# Reading an antibody interface on ribosomal protein bS16

The site posed a mixed chemical problem. Small hydroxyl-bearing and greasy side chains lined one helix, a short loop followed with backbone groups open to hydrogen bonding, and two acidic residues stood nearby. A binder had to satisfy all three features at once. The target was small ribosomal subunit protein bS16 from Bacteria, a component of the small subunit of the bacterial ribosome. Every structure and every outcome described here was computed; none was measured in a laboratory.

Target sequence: MVVIRLQRRGTKKTPHHRIVATDRSRSQGGRVLETLGHYDPSYNPPHFALDTSRVAHWVSEGAQISDAVEKLTKRFQHVPVASTKK

The binder was an antibody Fv, a paired heavy and light variable domain. The prefixes H: and L: mark its chains, residues without a prefix belong to the target, and numbers run sequentially along each chain.

Starting design: VH: QVQLQESGGGLVNLGGSMTLSCVASGFNFKQAQMSWVRQTPEKTLELVAAIAGYGIEAYYPDTLKGRVTISRDNAKKTLYLQMSSLNFEDTALYYCARMPLRPHFIDYWGQGTTVTVSS VL: DIELTQSPPSLPVSLGDQVSISCRSSQSLLNSKGNTYLHWYLQKPGQSPKLVIYKVSNRASGVPDRFSGSGSGTDFTLKISRVAAEDLGLYFCSQEDGLKSTFGSGTKLEIK

A model of the two together, with the target as the first chain:
Amino acid sequence: MVVIRLQRRGTKKTPHHRIVATDRSRSQGGRVLETLGHYDPSYNPPHFALDTSRVAHWVSEGAQISDAVEKLTKRFQHVPVASTKK
Amino acid sequence: QVQLQESGGGLVNLGGSMTLSCVASGFNFKQAQMSWVRQTPEKTLELVAAIAGYGIEAYYPDTLKGRVTISRDNAKKTLYLQMSSLNFEDTALYYCARMPLRPHFIDYWGQGTTVTVSS
Amino acid sequence: DIELTQSPPSLPVSLGDQVSISCRSSQSLLNSKGNTYLHWYLQKPGQSPKLVIYKVSNRASGVPDRFSGSGSGTDFTLKISRVAAEDLGLYFCSQEDGLKSTFGSGTKLEIK
Repeated sequence: MVVIRLQRRGTKKTPHHRIVATDRSRSQGGRVLETLGHYDPSYNPPHFALDTSRVAHWVSEGAQISDAVEKLTKRFQHVPVASTKK
Repeated sequence: QVQLQESGGGLVNLGGSMTLSCVASGFNFKQAQMSWVRQTPEKTLELVAAIAGYGIEAYYPDTLKGRVTISRDNAKKTLYLQMSSLNFEDTALYYCARMPLRPHFIDYWGQGTTVTVSS
Repeated sequence: DIELTQSPPSLPVSLGDQVSISCRSSQSLLNSKGNTYLHWYLQKPGQSPKLVIYKVSNRASGVPDRFSGSGSGTDFTLKISRVAAEDLGLYFCSQEDGLKSTFGSGTKLEIK
């Protein structure tokens, strides 16, 4: 099924994440359907951006939000929505 | 069997505040879009607030923005409405409403809780 | 913002009549995916609203086939081919756009 989750993109010293909608099909290895934002904890304060309108769309279609992404949205409620490509 | 039970209505003073609650059961509350819809004494229906599944996004009509807050406690399966600066036009029957995953329509309305604003 | 205007506001009938209720939108309700989220509700006296028709023409579960919906763009109609006593009450059209819900002005179906 579709899951909204963090996708690791950085290194151990400079970790950053995309926030993505993925299909959990085992045969496809969780292909990215849409990039919804990013989370970079290497900054102070951390960089966080999420397209909440697109997340709401995926949830209305049955997508589940991972615990990690859910915690981030609660933590950063006032971060402006960023439009991210694809 | 879907159940939505509103509470918290009653008499409130002009300029006061209220908090309404809606306890839900019989469905995946966390994932559902929920809303508050009120019916005026003239029987007009109007959206007060809506909140996406997981609480990821909320919507308020422009005329209510700034004095209304919708929230949800997914662990308690409870939807909330906080409204301040109440005026006589807020007197209504307030319904808790569920929108299922596709197609996008309200498929279940609670019994409602009445709020009456008096001076 | 979308406005939904229903007509007539009141519709006196005899049981067995065929009736039509109109809902007009201030702008087209056809979205980019080809869907129209225009719905009809019935509120019987003393009850909460209940879904009758969704997405213009689809009957909700348990709704008799004497109910039909039609329309496109800005103009929509609910028809009841043979009004029964249980069909009396207040009818609303509504539209959905993401988190936004808009309701029509209402039509009261009542006995002459």

In the starting model the heavy chain did nearly all the work. In CDR-H1, H:Lys30 formed a salt bridge with Glu70, and the side chain of H:Gln31 hydrogen-bonded to the backbone of Gly62 and Ala63. In CDR-H2, H:Tyr54 packed against Val59, Ile65 and Glu70 and hydrogen-bonded to the backbone of Ile65. H:Ile56 lay against Thr52, Val55, Ala56 and Thr73, while H:Glu57 met Thr52 and Ser53. In CDR-H3, H:Leu101 covered Ser60 and Gly62, H:Arg102 paired with Glu61, and H:His104 rested on Ser60.

## H:Ala52→Arg, H:Gly53→Trp and H:Tyr54→Asp

The first design combined three CDR-H2 mutations, H:Ala52→Arg, H:Gly53→Trp and H:Tyr54→Asp, and its predicted affinity was far lower than that of the starting design, which remained the parent sequence. H:Ala52 and H:Gly53 had made only slight contact with Ala56 and Val59, whereas H:Tyr54 had packed on Val59, Ile65 and Glu70. The model gave no reliable placement for the new side chains. Aspartate lacks tyrosine's aromatic ring and would bring negative charge near Glu70, a likely problem, but the two bulky neighbors may have contributed too.

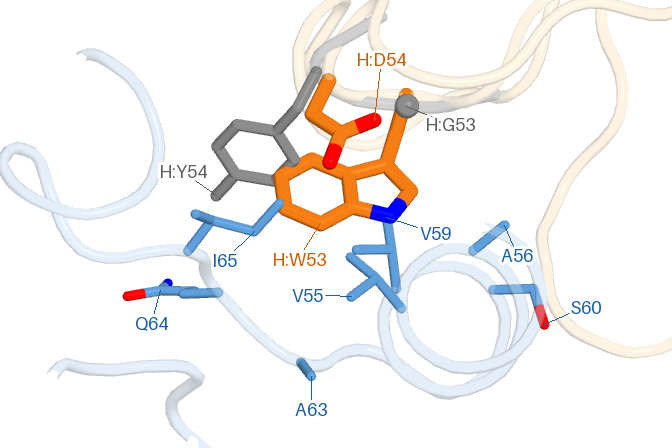
H:Tyr54→Asp and H:Gly53→Trp laid onto the earlier design's pose, with old side chains in gray, new ones in orange and target residues, including Val59 and Ile65, in blue. Each close-up shows one of several predicted models, with close polar atoms joined by dashes; the discussion ignores those that don't recur across predictions.

## H:Glu57→Gln

With H:Glu57→Gln alone, the design was expected to be a weaker binder than the starting design, so the parent sequence again stood. This CDR-H2 residue had packed on Thr52 and Ser53 and hydrogen-bonded to Ser53. Glutamine, similar in size but uncharged, kept all of those contacts in the model. The contacts therefore did not explain the decline.

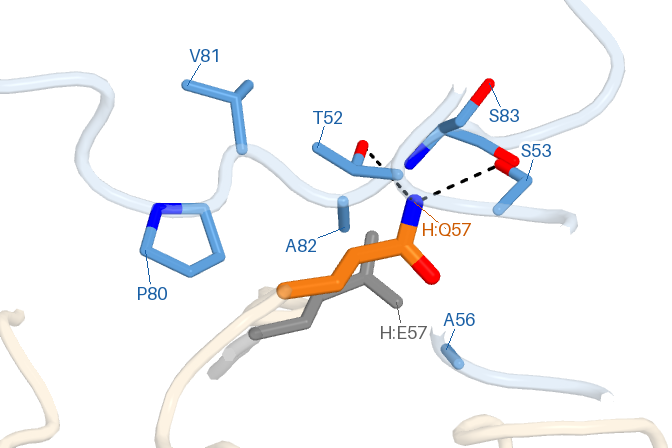
Close-up of H:Glu57→Gln beside target residues Thr52, Ser53 and Ala56.

## H:Leu101→Pro

H:Leu101→Pro, a single mutation in CDR-H3, came out ahead in the prediction and became the new parent sequence. Leucine had packed on Ser60 and Gly62; proline kept only the contact with Gly62. A smaller contact surface would not by itself suggest an improvement, so the listed contacts left this gain unexplained.

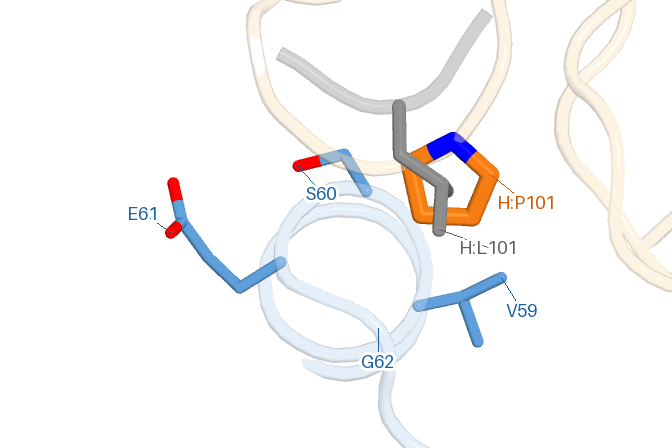
Close-up of H:Leu101→Pro near target residues Ser60, Glu61 and Gly62.

## H:Gly53→Tyr, H:Pro101→Gln and H:Arg102→His

Built on the proline-bearing parent, the next design joined H:Gly53→Tyr with H:Pro101→Gln and H:Arg102→His. The modelled interaction became much weaker, and the parent sequence was kept. H:Gly53 had only grazed Val59, and H:Pro101 had packed on Gly62. H:Arg102 had done more: its side chain packed on Glu61 and hydrogen-bonded to that residue's backbone, while its own backbone hydrogen-bonded with the backbone of Ser60. No dependable arrangement emerged for the replacements. Histidine is smaller than arginine and less reliably charged, which may have suited the acidic neighborhood less well, but the three effects could not be separated.

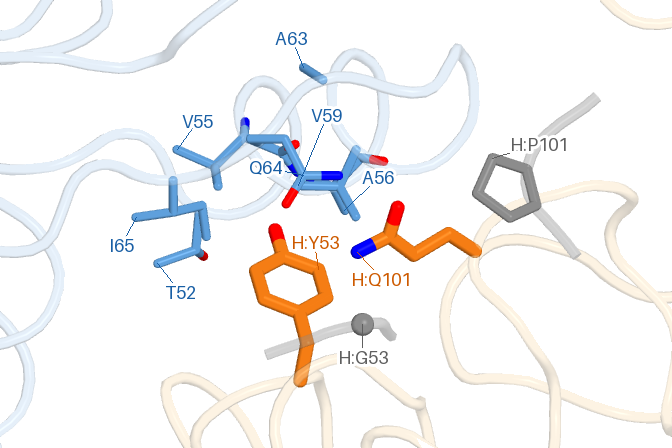
Close-up of H:Pro101→Gln and H:Gly53→Tyr with target residues including Val55, Val59 and Ile65.

## H:Glu57→Lys

The mutation H:Glu57→Lys left predicted affinity about level with the parent sequence, which was not replaced. Glutamate had packed on Thr52 and Ser53 and hydrogen-bonded to Ser53. Lysine kept the hydrogen bond but lost the packing. The surviving polar contact may have offset that loss, since serine's hydroxyl can pair with either a negatively or a positively charged group.

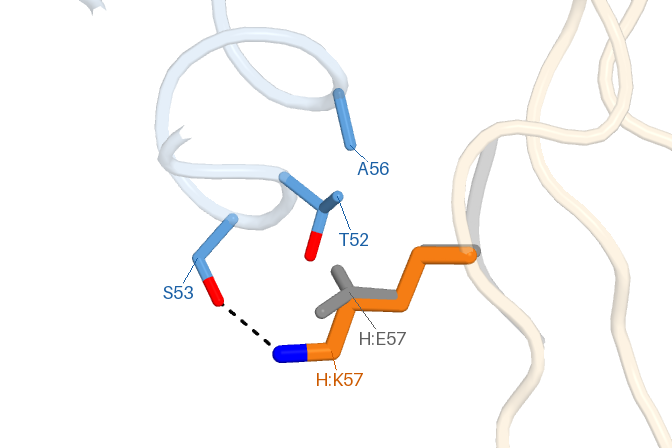
Close-up of H:Glu57→Lys beside target residues Thr52, Ser53 and Ala56.

## H:Gln31→Lys, H:Gly53→Pro and H:Pro101→Leu

This design carried H:Gln31→Lys, H:Gly53→Pro and H:Pro101→Leu, the last restoring the original leucine. Together they were predicted to diminish binding severely, and the parent sequence did not change. H:Gln31 had used its side chain to hydrogen-bond to the backbone of Gly62, H:Gly53 had lightly touched Val59, and H:Pro101 had packed on Gly62. The model could not place the mutated interface with confidence. Leucine had been tolerated here in the starting design, so it was unlikely to account for the whole collapse; the other two mutations could not be told apart.

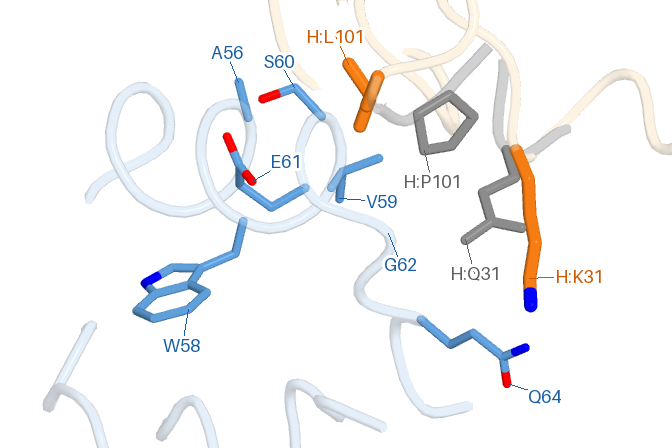
H:Pro101→Leu and H:Gln31→Lys laid onto the earlier design's pose, near target residues Ser60, Gly62 and Gln64.

## H:Glu57→Gln, with H:Pro101 in place

Here H:Glu57→Gln was made alone again, now in the parent sequence containing H:Pro101. The prediction put it roughly even with that parent, and the mutation was not carried forward. Glutamate had packed on Thr52 and Ser53 with a hydrogen bond to Ser53; glutamine kept the packing and hydrogen-bonded to both residues. Its neutral amide suited these two hydroxyl-bearing side chains, yet the extra bond brought no clear predicted benefit. The same mutation had fared worse in the starting design, so its effect appeared to depend on the surrounding sequence.

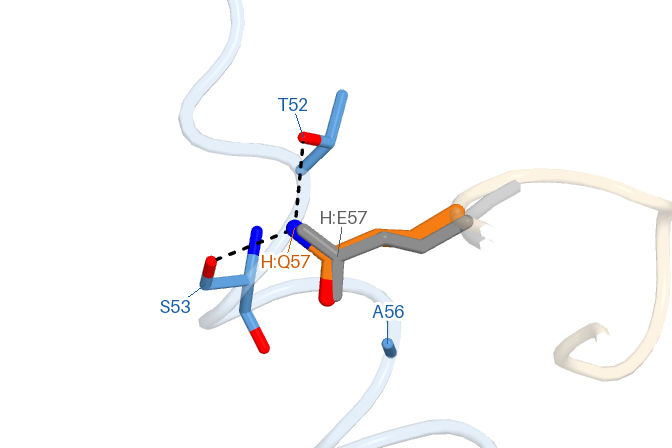
Close-up of H:Glu57→Gln, made in the H:Pro101 background, with target residues Thr52, Ser53 and Ala56.

## H:Lys30→Tyr

A single CDR-H1 mutation, H:Lys30→Tyr, was expected to make a far weaker binder, and the parent sequence remained in place. H:Lys30 had formed a salt bridge with Glu70. Tyrosine carries no positive charge and could not replace that pairing, a plausible reason for the large drop. Its own contacts were unknown, because the model offered no trustworthy pose.

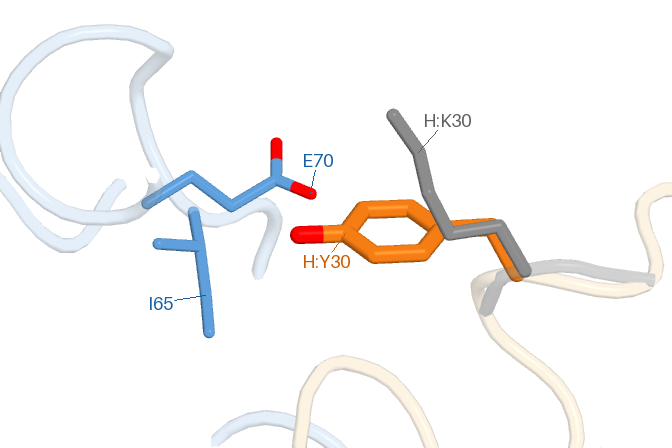
H:Lys30→Tyr laid onto the earlier design's pose, with target residues Ile65 and Glu70.

## H:His104→Phe

H:His104→Phe, alone in CDR-H3, came out behind in the prediction, and the parent sequence was retained. Histidine had packed on Ser60 and hydrogen-bonded to Glu61. Phenylalanine still packed on Ser60 but lost the hydrogen bond, as expected of a ring with no polar atoms. That loss probably contributed to the weaker result.

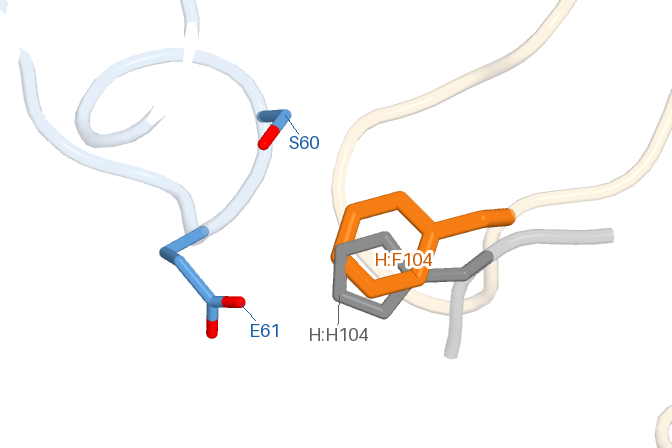
Close-up of H:His104→Phe near target residues Ser60 and Glu61.

## H:Ala32→Ser, H:Glu57→Gln and H:Pro103→Lys

Three mutations came together in the next design: H:Ala32→Ser in CDR-H1, H:Glu57→Gln in CDR-H2 and H:Pro103→Lys in CDR-H3. The set was predicted to boost binding and became the new parent sequence. Residues 32 and 103 of the heavy chain had no steady target contact before or after. H:Gln57 kept the packing on Thr52 and Ser53 and hydrogen-bonded to both, where glutamate had bonded only to Ser53. Nearby, H:Arg102 gained packing on Gly62 as H:Pro101 lost it. Because H:Glu57→Gln alone had made no clear difference in the preceding parent, the gain may have come from the other mutations or from the combination; the contacts did not settle which.

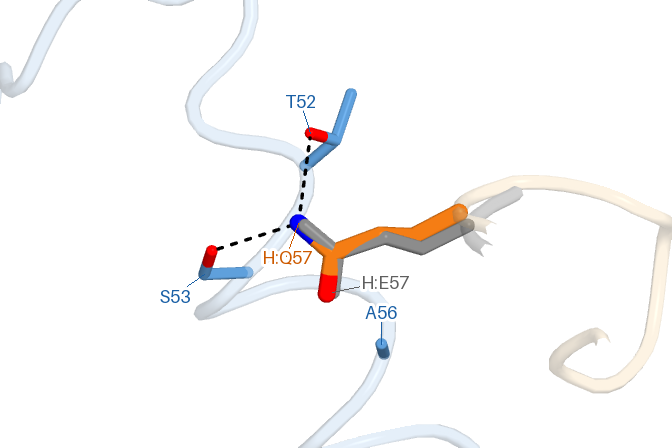
Close-up of H:Glu57→Gln from the three-mutation design, with target residues Thr52, Ser53 and Ala56.

## H:Tyr54→His

From this updated parent, H:Tyr54→His alone caused a large drop in predicted affinity, so the mutation was not adopted. Tyrosine had packed on Val59, Ile65 and Glu70 while its side chain hydrogen-bonded to the backbone of Ile65. Histidine is also aromatic and polar, but it is smaller and may not have filled the same space. With no reliable pose, its actual contacts remained unknown.

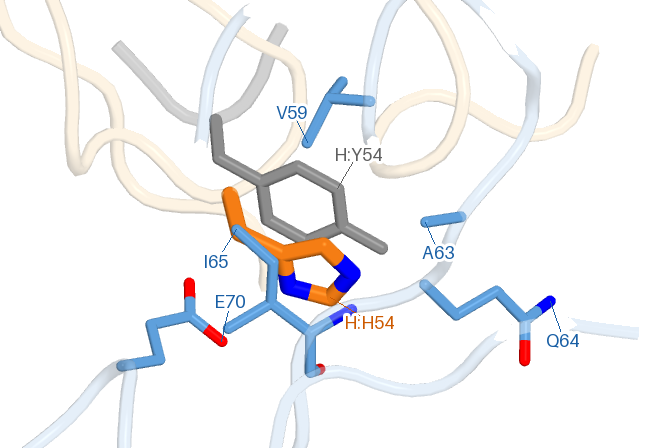
Close-up of H:Tyr54→His with target residues Val59, Ile65 and Glu70.

## H:Lys30→Arg, H:Gly53→Tyr and H:Tyr54→Leu

The combination of H:Lys30→Arg, H:Gly53→Tyr and H:Tyr54→Leu was expected to bind far more weakly, and the parent sequence stood. H:Lys30 had paired with Glu70, H:Gly53 had brushed Val59, and H:Tyr54 had joined packing on Val59, Ile65 and Glu70 to a hydrogen bond with the backbone of Ile65. Arginine preserved the positive charge, but leucine could not form tyrosine's side-chain hydrogen bond, a likely part of the loss. The model did not resolve the new contacts, and no single mutation could be blamed.

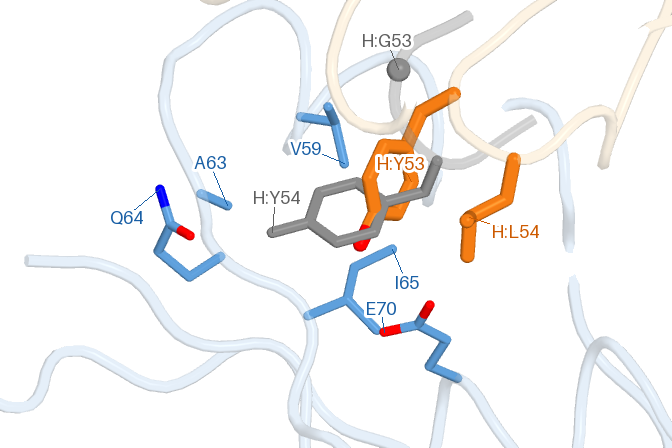
Close-up of H:Tyr54→Leu and H:Gly53→Tyr near target residues Val59, Ile65 and Glu70.

## H:Gln31→Lys, H:Tyr54→Leu and H:Arg102→Lys

When H:Gln31→Lys, H:Tyr54→Leu and H:Arg102→Lys were combined, the modelled interaction weakened greatly; the parent sequence was unchanged. In this parent H:Gln31 made only light contact with Val59 and Gln64. H:Tyr54 still held its place against Val59, Ile65 and Glu70, and H:Arg102 packed on Glu61 and Gly62 with a backbone-to-backbone hydrogen bond to Ser60. Leucine's lack of a polar side-chain group again offered a partial explanation. Lysine kept arginine's charge, but its separate effect was hidden by the combination and the unresolved pose.

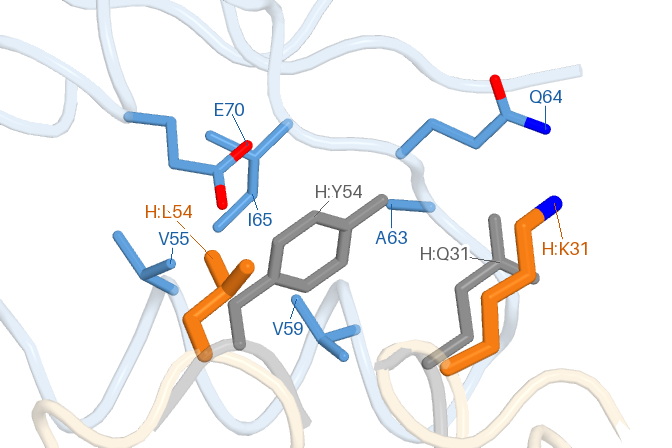
H:Tyr54→Leu and H:Gln31→Lys laid onto the earlier design's pose, with target residues Val59, Gln64 and Ile65.

## H:Gly53→Ser, H:Ile56→Asn and L:Tyr37→Asp

This design paired the heavy-chain mutations H:Gly53→Ser and H:Ile56→Asn with L:Tyr37→Asp in CDR-L1. It fell far behind in the prediction, leaving the parent sequence as it was. H:Ile56 had packed on Thr52 and Val55, while H:Gly53 and L:Tyr37 had made slight contact with Val59 and Glu61, respectively. Asparagine is more polar than isoleucine and probably suited the greasy surface of Val55 less well. Aspartate near Glu61 could also have been unfavorable, and without a firm pose the contributions stayed entangled.

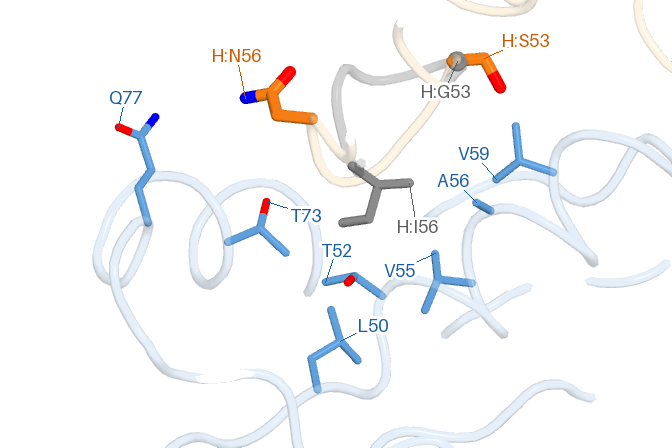
H:Ile56→Asn and H:Gly53→Ser laid onto the earlier design's pose, near target residues Thr52, Val55 and Ala56.

## H:Tyr54→Arg, H:Gln57→Glu and L:Tyr37→Gly

The mutations H:Tyr54→Arg, H:Gln57→Glu and L:Tyr37→Gly were predicted, as a group, to reduce binding sharply, and the parent sequence was kept. H:Tyr54 had made its usual packing contacts and hydrogen bond, H:Gln57 had packed on and hydrogen-bonded to Thr52 and Ser53, and L:Tyr37 had lightly touched Glu61. Arginine's positive charge might have suited Glu70, but it lacked the aromatic ring that had packed beside Val59 and Ile65. Glutamate had been workable at position 57 in earlier parents, so it was an unlikely sole cause. The new contacts could not be read from the model.

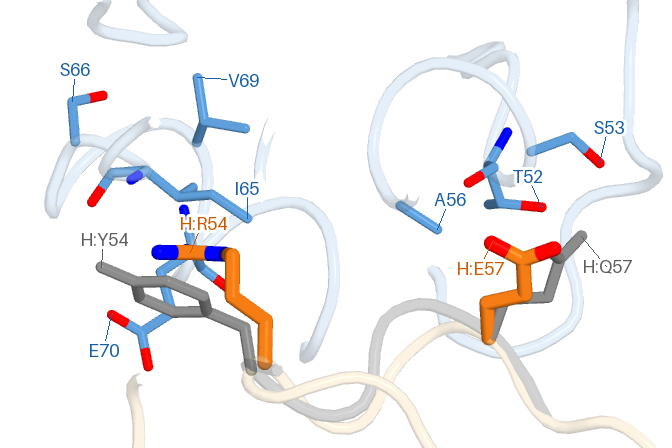
H:Gln57→Glu and H:Tyr54→Arg laid onto the earlier design's pose, with target residues Thr52, Ser53 and Glu70.

## H:Gly53→Asp, H:Tyr54→Phe and H:Arg102→Asn

With H:Gly53→Asp, H:Tyr54→Phe and H:Arg102→Asn together, predicted affinity was much lower than for the parent sequence, which was not replaced. H:Gly53 had only skimmed Val59. Phenylalanine retained tyrosine's ring but not the hydroxyl needed for its side-chain hydrogen bond to the backbone of Ile65. Asparagine removed the positive charge of H:Arg102, which had packed on Glu61 and Gly62. Either loss could have mattered, as could the new aspartate; the model supplied no dependable pose with which to divide the blame.

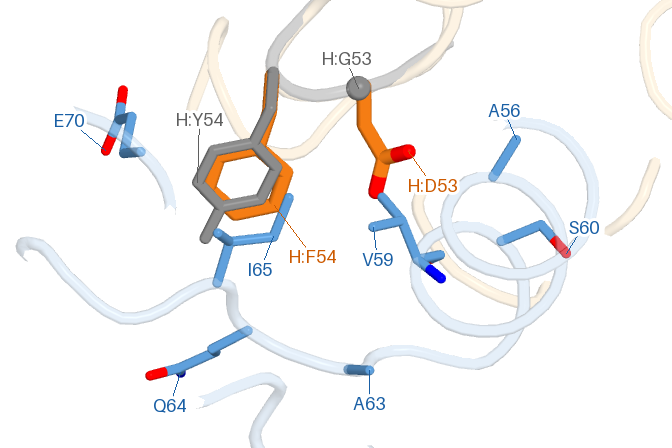
H:Tyr54→Phe and H:Gly53→Asp laid onto the earlier design's pose, with target residues Val59, Ile65 and Glu70.

## The best design overall

The best design was the parent sequence carrying H:Ala32→Ser, H:Glu57→Gln, H:Leu101→Pro and H:Pro103→Lys. It was predicted to bind far more strongly than the starting design.

Final design: VH: QVQLQESGGGLVNLGGSMTLSCVASGFNFKQSQMSWVRQTPEKTLELVAAIAGYGIQAYYPDTLKGRVTISRDNAKKTLYLQMSSLNFEDTALYYCARMPPRKHFIDYWGQGTTVTVSS VL: DIELTQSPPSLPVSLGDQVSISCRSSQSLLNSKGNTYLHWYLQKPGQSPKLVIYKVSNRASGVPDRFSGSGSGTDFTLKISRVAAEDLGLYFCSQEDGLKSTFGSGTKLEIK

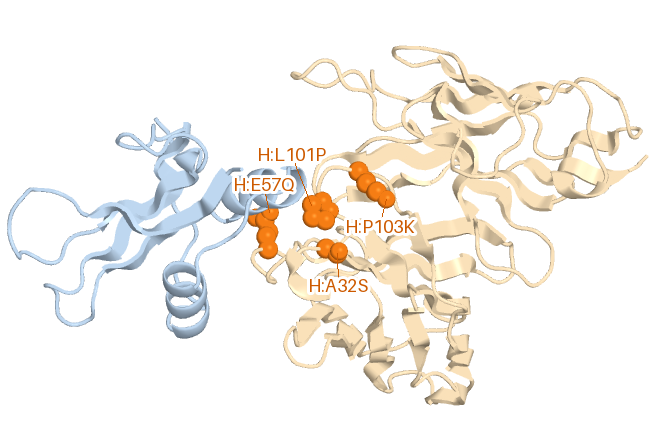
The whole final complex, with the target in pale blue, the binder in pale orange and the side chains that differ from the start shown as orange spheres.

## What this target wants from a binder

The predictions favored a heavy chain that matched each part of the site with a different chemistry. At H:54 they favored tyrosine, which combined packing on Val59, Ile65 and Glu70 with a hydrogen bond to the backbone of Ile65. Histidine failed there on its own; aspartate, leucine, arginine and phenylalanine failed only in combinations, so their individual costs remained uncertain.

At H:30 the predictions favored lysine, whose positive charge paired with Glu70. Tyrosine alone was strongly disfavored, while arginine was never tested separately. At H:56, isoleucine suited Thr52 and Val55, although the case against asparagine came only from a group of mutations.

Position H:57 was more forgiving. Glutamate, glutamine and lysine could all reach the hydroxyl-bearing pair Thr52 and Ser53, and the best design used glutamine, but its benefit depended on context. In CDR-H3, histidine at H:104 was favored over phenylalanine, in keeping with its hydrogen bond to Glu61. Arginine at H:102 was a sensible residue to preserve beside Glu61 and Gly62, though its replacements were never isolated. Proline at H:101 improved on leucine for reasons the contacts did not reveal.

The predictions gave reason for caution about filling H:Gly53, since every design that did so fared far worse, but always alongside other mutations. The same doubt applied to changes at H:Gln31 and L:Tyr37. Finally, serine at H:32 and lysine at H:103 belonged to a favorable set without touching the target steadily, a reminder that contacts alone did not account for every predicted gain.